Student: The target is a MarR family protein from Lentzea: MQPRSFAGSPDAQVVTGERGARTTPERLAVVLRRYREAMKDALEAQDYRPIPPTAYWFTIELARQAGTVGDLARRLEMTKQAASRLADQLAALGYCDRERSETNRRQVLLSATAEGQGAAMVLLAAIQKVDASMLASLDKDQREAFHQALGQMLG

The starting minibinder is: SNMTAQELIELAEAYFREYQETGDPELLEQLVQIYPRLLAKAKESGDPADIRILERATGIAQEIFNM

The two are predicted to dock like this:
Amino acid sequence: MQPRSFAGSPDAQVVTGERGARTTPERLAVVLRRYREAMKDALEAQDYRPIPPTAYWFTIELARQAGTVGDLARRLEMTKQAASRLADQLAALGYCDRERSETNRRQVLLSATAEGQGAAMVLLAAIQKVDASMLASLDKDQREAFHQALGQMLG
Amino acid sequence: SNMTAQELIELAEAYFREYQETGDPELLEQLVQIYPRLLAKAKESGDPADIRILERATGIAQEIFNM
Repeated sequence: MQPRSFAGSPDAQVVTGERGARTTPERLAVVLRRYREAMKDALEAQDYRPIPPTAYWFTIELARQAGTVGDLARRLEMTKQAASRLADQLAALGYCDRERSETNRRQVLLSATAEGQGAAMVLLAAIQKVDASMLASLDKDQREAFHQALGQMLG
Repeated sequence: SNMTAQELIELAEAYFREYQETGDPELLEQLVQIYPRLLAKAKESGDPADIRILERATGIAQEIFNM
């Protein structure tokens, strides 16, 4: 029979459940915050106008491939209303151009301006720096398994 | 530095080739530093040669975004 003792009460408080009870989305929120902070700092260091953090992914995707509001909304898994609002914000910053399609007059085509391309490159570089530092503790097999698992989850 | 647009784009192309081979984020950072200088030169001069050079830099960016 094991005696019950509270002589090590501080040690008992280090017991199960207090250190690692974070859920997956709570851990991912911390990871995302590190990316967002690096992107914000990189834009400031390069004297780009501040981009709202909700618009970072739209900025990168717009530079990657022009398209309609509907195209960007589908690629980023958001509503057309949200994508239109983000496009308005980027246009006001000088990062997004809008052109009415000659083949379909109801269709508005969005593209990155030259300044928007530069801002998107700054954001991408910040992401890669976080990747290099944050994933440095993972070996090559762990990195590959991580990316493969993400791909399967998003399918 | 007082590098010309031609000198800047040649440097960017060299960094890009090495970046394609290594994936080193410091090379991408160098490209981030060069791009606004090329943009400024194209805007200041209005010279068709500088504009074409900026288009080459935009092409590099497009390749990077699609890597």

Where do they meet?

Tutor: The site is mostly helical, spanning the target's A114 to K129 and nearby residues such as Q46, A63 and R64. The binder reaches it mainly through its second and third helices. All structures and binding effects here are computed, with no experimental measurement behind them.

Student: Taking the starting design as the reference, what do Y35->F and L39->D do in the binder's second helix?

Tutor: Computed binding goes down sharply. Y35 hydrogen-bonds to the backbone of target A114 and packs against A114, G118 and M121. Phenylalanine lacks the hydroxyl and keeps only M121. D39 loses leucine's contact with target E115, and the salt bridge from binder K43 to E115 disappears. Like charges may repel here, but either substitution could be responsible.

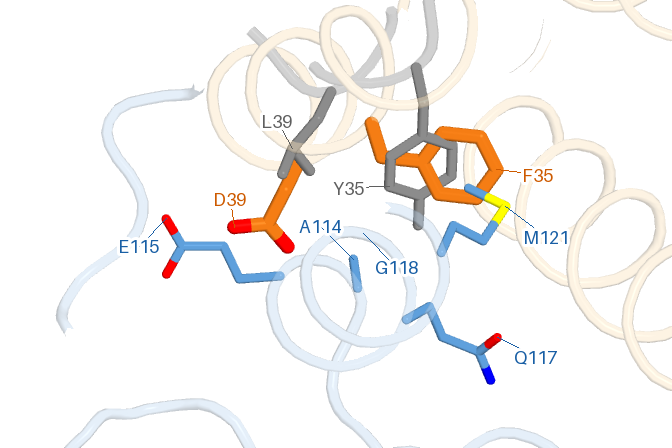
Y35->F and L39->D near target A114, E115 and M121, with old side chains in gray, new ones in orange and target residues in blue. In every panel, a dashed line is a polar contact in that particular model; a bond that most other predictions lack is treated as absent in the text.

Student: What about Q33->P, Y35->N, Q62->K and F65->Q together?

Tutor: This variant also sends computed binding far down. Position 33 only grazes the target either way, but N35 loses tyrosine's hydrogen bond and packing. In the third helix, K62 gives up a hydrogen bond to target Q117, while Q65 gains one to the backbone of A120 but leaves M121 and L124. Lost hydrophobic contact is a plausible cause.

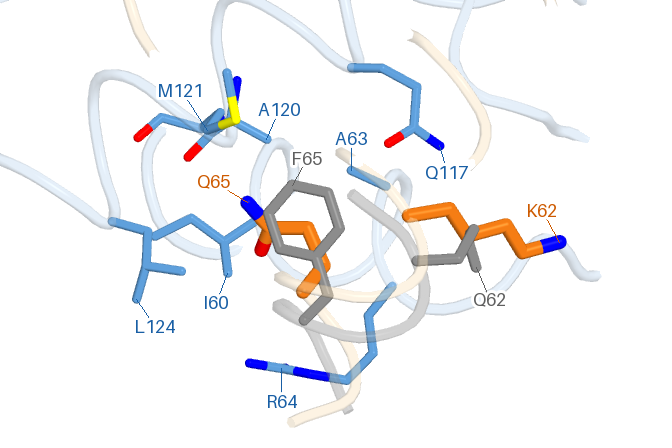
F65->Q and Q62->K beside target R64, Q117, A120, M121 and L124.

Student: And R37->Q, in the second helix?

Tutor: Computed binding goes up, making this the new reference. Neither side chain holds a steady contact with the target. Binder L31 picks up target M121 while a few other contacts fade, so the interface offers no clear explanation.

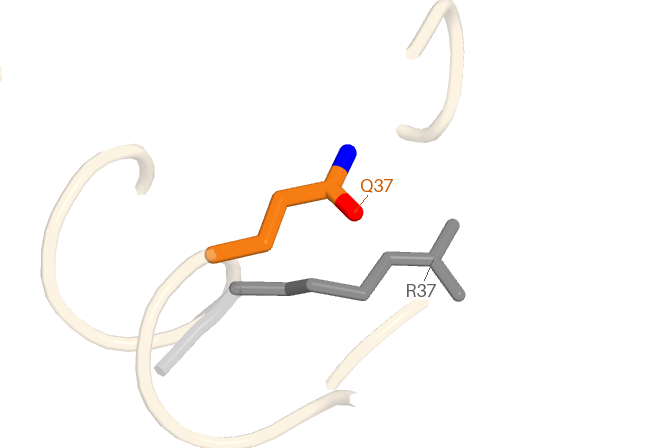
R37->Q, with no target residue close enough to draw.

Student: How does T58->A fare in the third helix?

Tutor: Computed binding goes down a long way. Threonine rests against target A114, whereas alanine just brushes Q117, and binder Y35 loses its hydrogen bond to A114. The branched threonine may fill space that steadies this part of the interface.

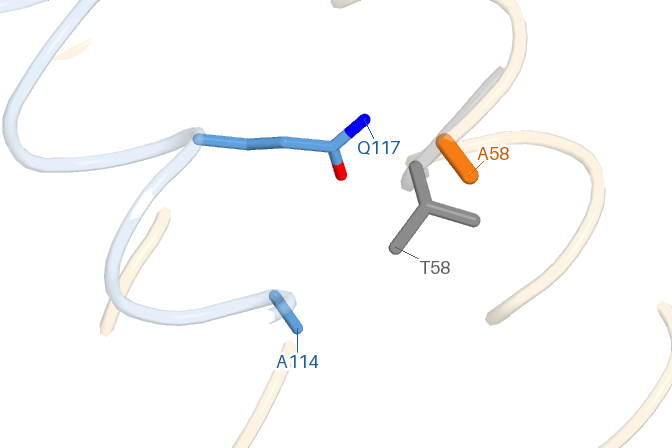
T58->A next to target A114 and Q117.

Student: What happens with Q62->N?

Tutor: It takes computed binding down. In the reference, Q62 hydrogen-bonds to the backbone of target R64. Asparagine has the same amide on a chain one carbon shorter, and it only skims A63, R64 and Q117. It probably lacks the reach.

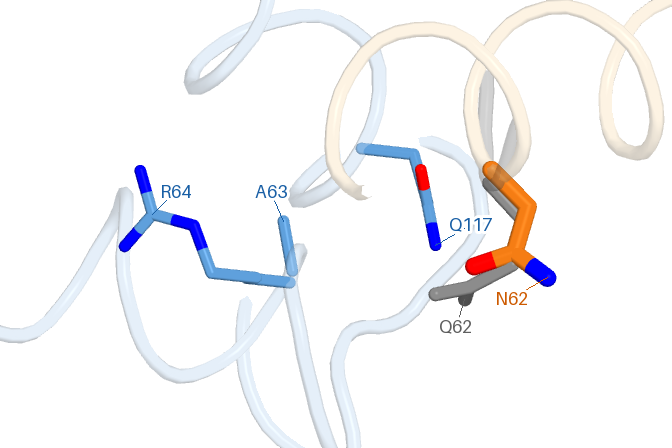
Q62->N facing target A63, R64 and Q117.

Student: And E29->I, in the second helix?

Tutor: Computed binding goes down steeply. E29 lies loosely near target Q46, A125 and K129. Isoleucine does pack against K129, but the hydrogen bond from binder Y35 is lost. Perhaps a negative charge suits the neighborhood of that lysine even without a steady salt bridge.

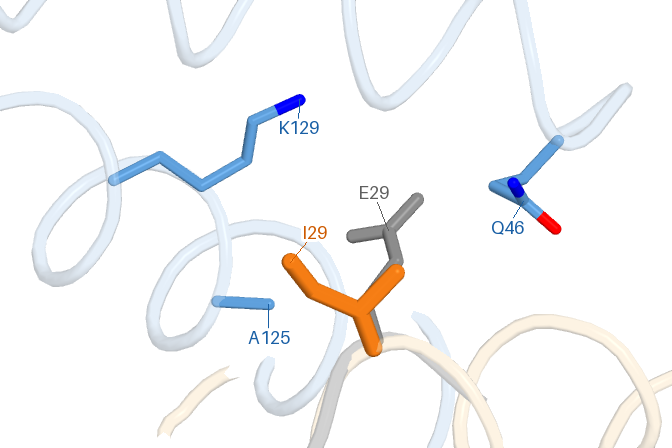
E29->I near target Q46, A125 and K129.

Student: What does pairing E10->D with F65->L give?

Tutor: Up goes computed binding, and both substitutions join the reference. Position 10, in the first helix, has no stable target contact before or after. F65 lies against target I60, A63, R64, A120, M121 and L124. The smaller leucine keeps A63, A120 and L124, and its backbone hydrogen-bonds to R64. Binder N66 now also packs on R64 and bonds to its backbone. Leucine may let the helix end settle better, though its effect cannot be separated from that of D10.

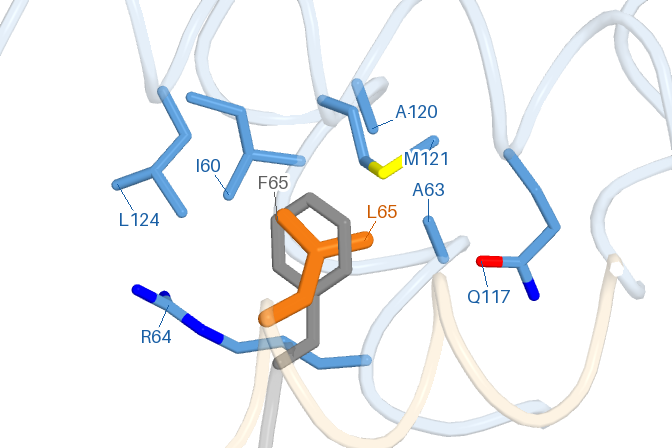
F65->L among target A63, R64, A120, M121 and L124.

Student: How about P25->L with Q33->P, both in the second helix?

Tutor: Computed binding goes down heavily. L25 packs against target Q128 as proline does, and position 33 stays barely in reach of Q46. Elsewhere, binder L28, Y35 and T58 lose their packing on target L124, M121 and A114, respectively. Despite new contacts with Q117 and K129, that suggests a less favorable seating.

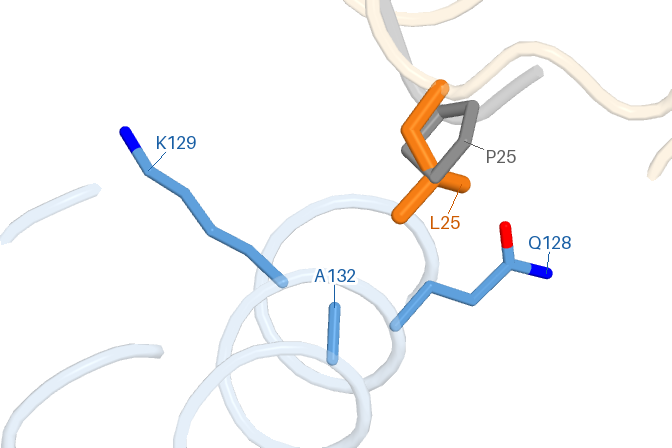
P25->L beside target Q128, K129 and A132.

Student: And Q33->P alone?

Tutor: Computed binding goes down, though less severely. The faint contact with target Q46 is unchanged, but binder Y35 loses its bond to A114 and its packing on M121, and T58 leaves A114. Proline has no backbone NH to donate within a helix, so it may distort the stretch that positions Y35.

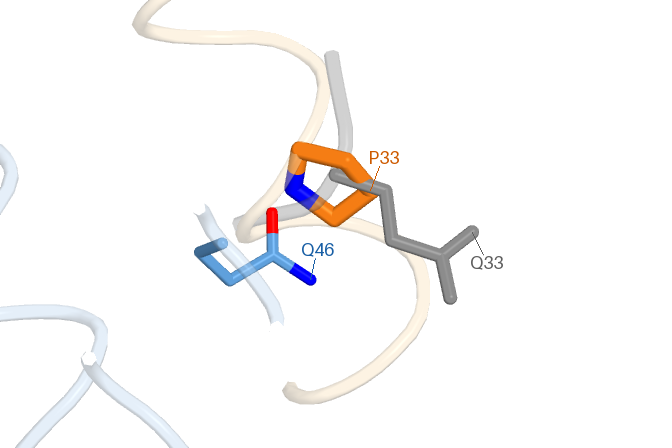
Q33->P near target Q46.

Student: What if Q33->R comes with K43->F?

Tutor: That pair brings computed binding down. Arginine, like glutamine, hardly reaches target Q46. K43, in a binder loop, forms a salt bridge with target E115, while phenylalanine finds no lasting partner. Losing the charge pair is a reasonable suspect, but R33 may contribute.

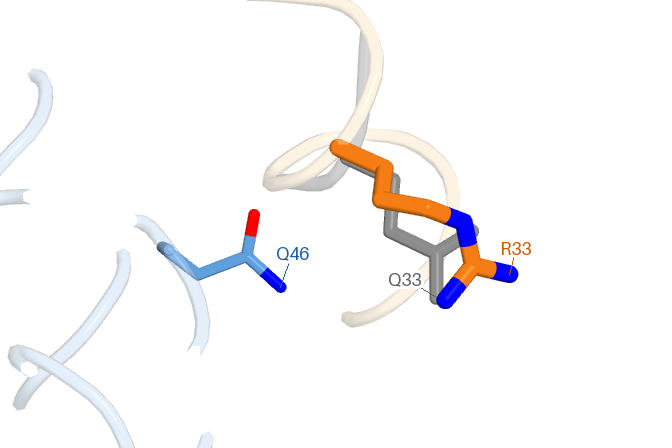
Q33->R near target Q46.

Student: What does P25->L do by itself?

Tutor: Computed binding stays about level, so the reference is unchanged. Leucine touches target K129 as well as Q128, and binder P36 gains Y48, but binder L28 loses L124. These gains and losses may cancel.

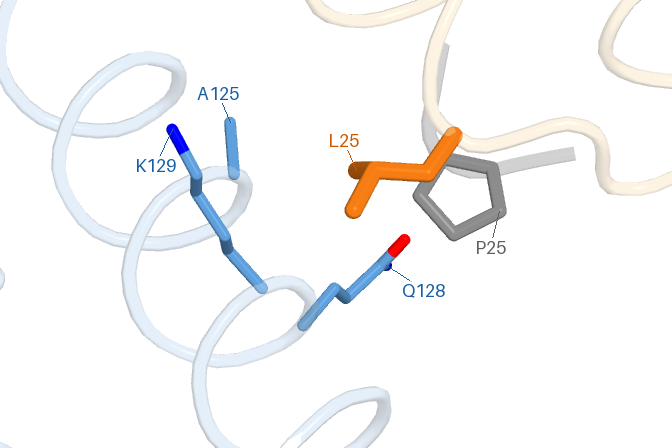
P25->L alongside target A125, Q128 and K129.

Student: Suppose P25->L is combined with A12->I, R17->A and L54->R?

Tutor: With those, computed binding goes up, and all four are carried forward. Positions 12 and 17, in the first helix, make no steady target contact, and L25 again lies on target Q128 and K129. In the third helix, L54 only brushes target A114, but R54 forms a salt bridge with E115, replacing the one from binder K43. Binder Y35, T58 and Q62 also gain packing. Since L25 alone changes little, R54 is an appealing explanation, but no variant isolates it.

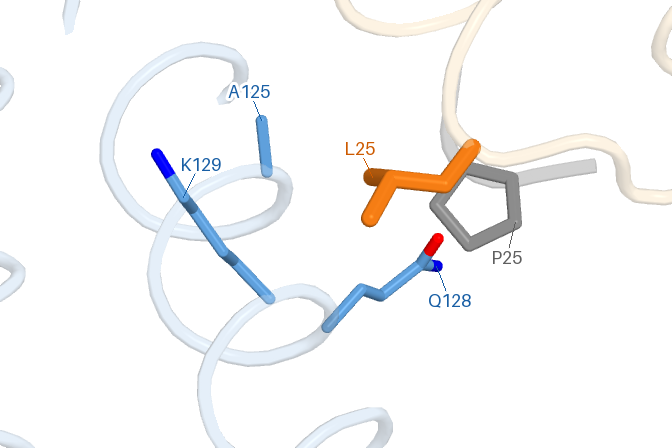
P25->L with target A125, Q128 and K129.

Student: What comes of E29->I, L31->I, E44->K and A61->E?

Tutor: Computed binding goes down by a wide margin. I29 drifts clear of target K129, position 31 still only grazes M121, and loop position 44 remains without a partner. In the third helix, E61 adds contact with target Q117 but puts a charge beside the nonpolar M121, where alanine sat. Binder Y19 also loses its hydrogen bond to target Q128. That charge may be costly, although E29->I was already damaging alone in an earlier reference.

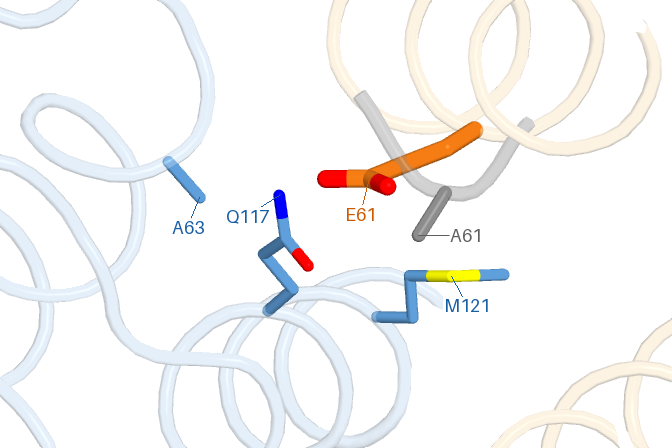
A61->E near target A63, Q117 and M121.

Student: How do Y35->S and L39->W compare with the reference?

Tutor: Computed binding goes a long way down. Serine has a hydroxyl but seems too short to use it, and none of tyrosine's contacts survive. W39 touches target A114 but no longer E115, and the salt bridge from binder R54 breaks. A bigger neighbor apparently cannot make up for the missing ring.

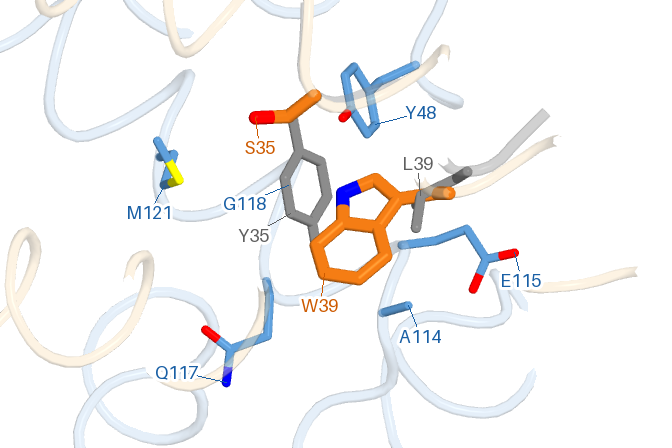
Y35->S and L39->W around target A114, E115, G118 and M121.

Student: And Y35->Q with L39->R?

Tutor: Again computed binding goes down markedly. Q35 keeps only target M121. R39 retains leucine's contacts and adds a hydrogen bond to target Y48, yet binder R54 loses E115. Every replacement of Y35 gives up its bond to target A114 and fares poorly, which suggests tyrosine matters, though it is never changed alone.

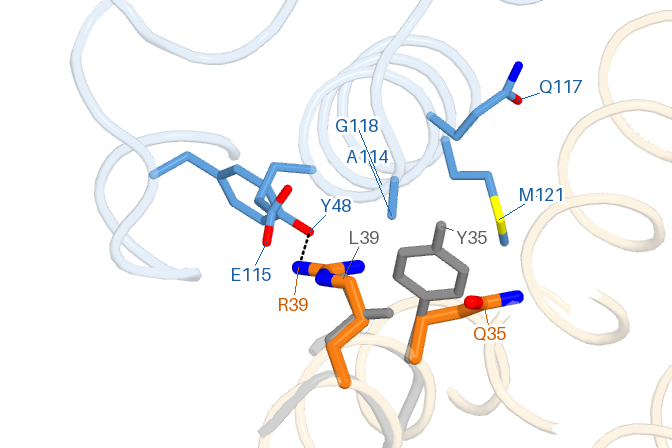
L39->R and Y35->Q near target Y48, A114, E115 and M121.

Student: What about Y19->T, E29->L, L65->E and N66->M?

Tutor: Computed binding goes down drastically, and the prediction finds no reliable placement for the binder, so new contacts cannot be read. In the reference, Y19 in the first helix bonds to target Q128, E29 lies near K129, L65 covers A63, A120 and L124, and N66 bonds to the backbone of R64. A charge on that nonpolar patch, plus the removal of two hydrogen-bonding groups, could account for it.

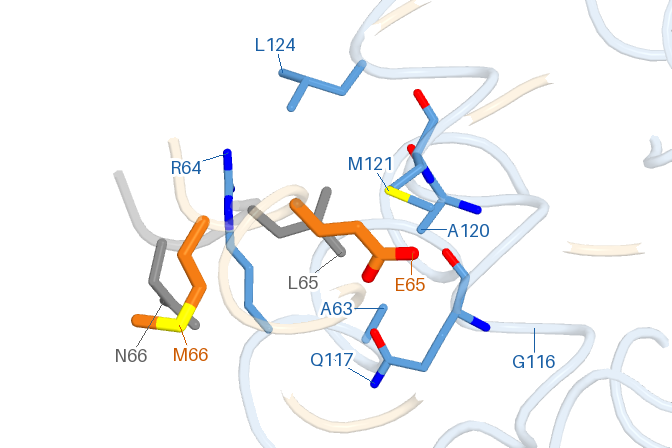
L65->E and N66->M, laid onto the reference pose, near target A63, R64, A120 and L124.

Student: And V32->F with Q62->H?

Tutor: The variant takes computed binding down substantially. V32 sits against target Q46, M121 and V122, and phenylalanine trades Q46 for A125. H62 keeps the bond to the backbone of target R64 but loses the packing there and the link to Q117. Binder L28 and L65 both leave target L124, so the bulky F32 may be prying the helices away, though H62 could share the blame.

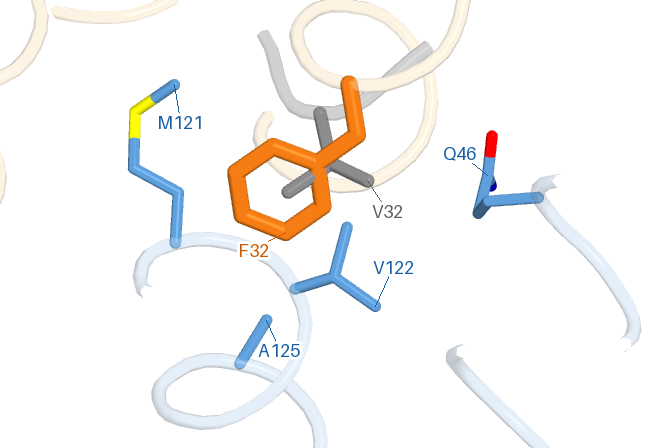
V32->F among target Q46, M121, V122 and A125.

Student: Which design comes out best overall?

Tutor: The one carrying E10->D, A12->I, R17->A, P25->L, R37->Q, L54->R and F65->L. Its computed binding is far above that of the starting design, and its interface is predicted with confidence.

Its sequence is: SNMTAQELIDLIEAYFAEYQETGDLELLEQLVQIYPQLLAKAKESGDPADIRIRERATGIAQEILNM

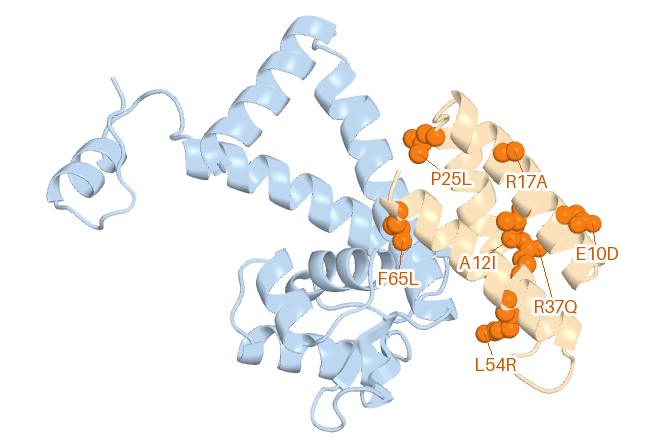
The whole final complex, with the target in pale blue, the binder in pale orange and side chains that differ from the start as orange spheres.

Student: So what does this target want from a binder?

Tutor: The predictions favor modestly sized hydrophobic side chains over the target's A120 to A125, supplied by binder L28, V32, A61 and L65. Around target A114, they favor tyrosine at binder position 35, offering both a ring and a hydroxyl, flanked by L39 and T58.

At the edges, they favor polar partners: a positive residue such as binder R54 for target E115, Q62 and N66 for the backbone of target R64, and Y19 for target Q128. Binder position 29 does best as glutamate, while 25 accepts proline or leucine.

Computed binding goes down with proline at binder position 33, isoleucine at 29, or shorter side chains at 58 and 62. On weaker evidence from combined substitutions, the predictions also argue against replacing Y35, adding bulk at 32, or placing acidic residues at 39, 61 and 65.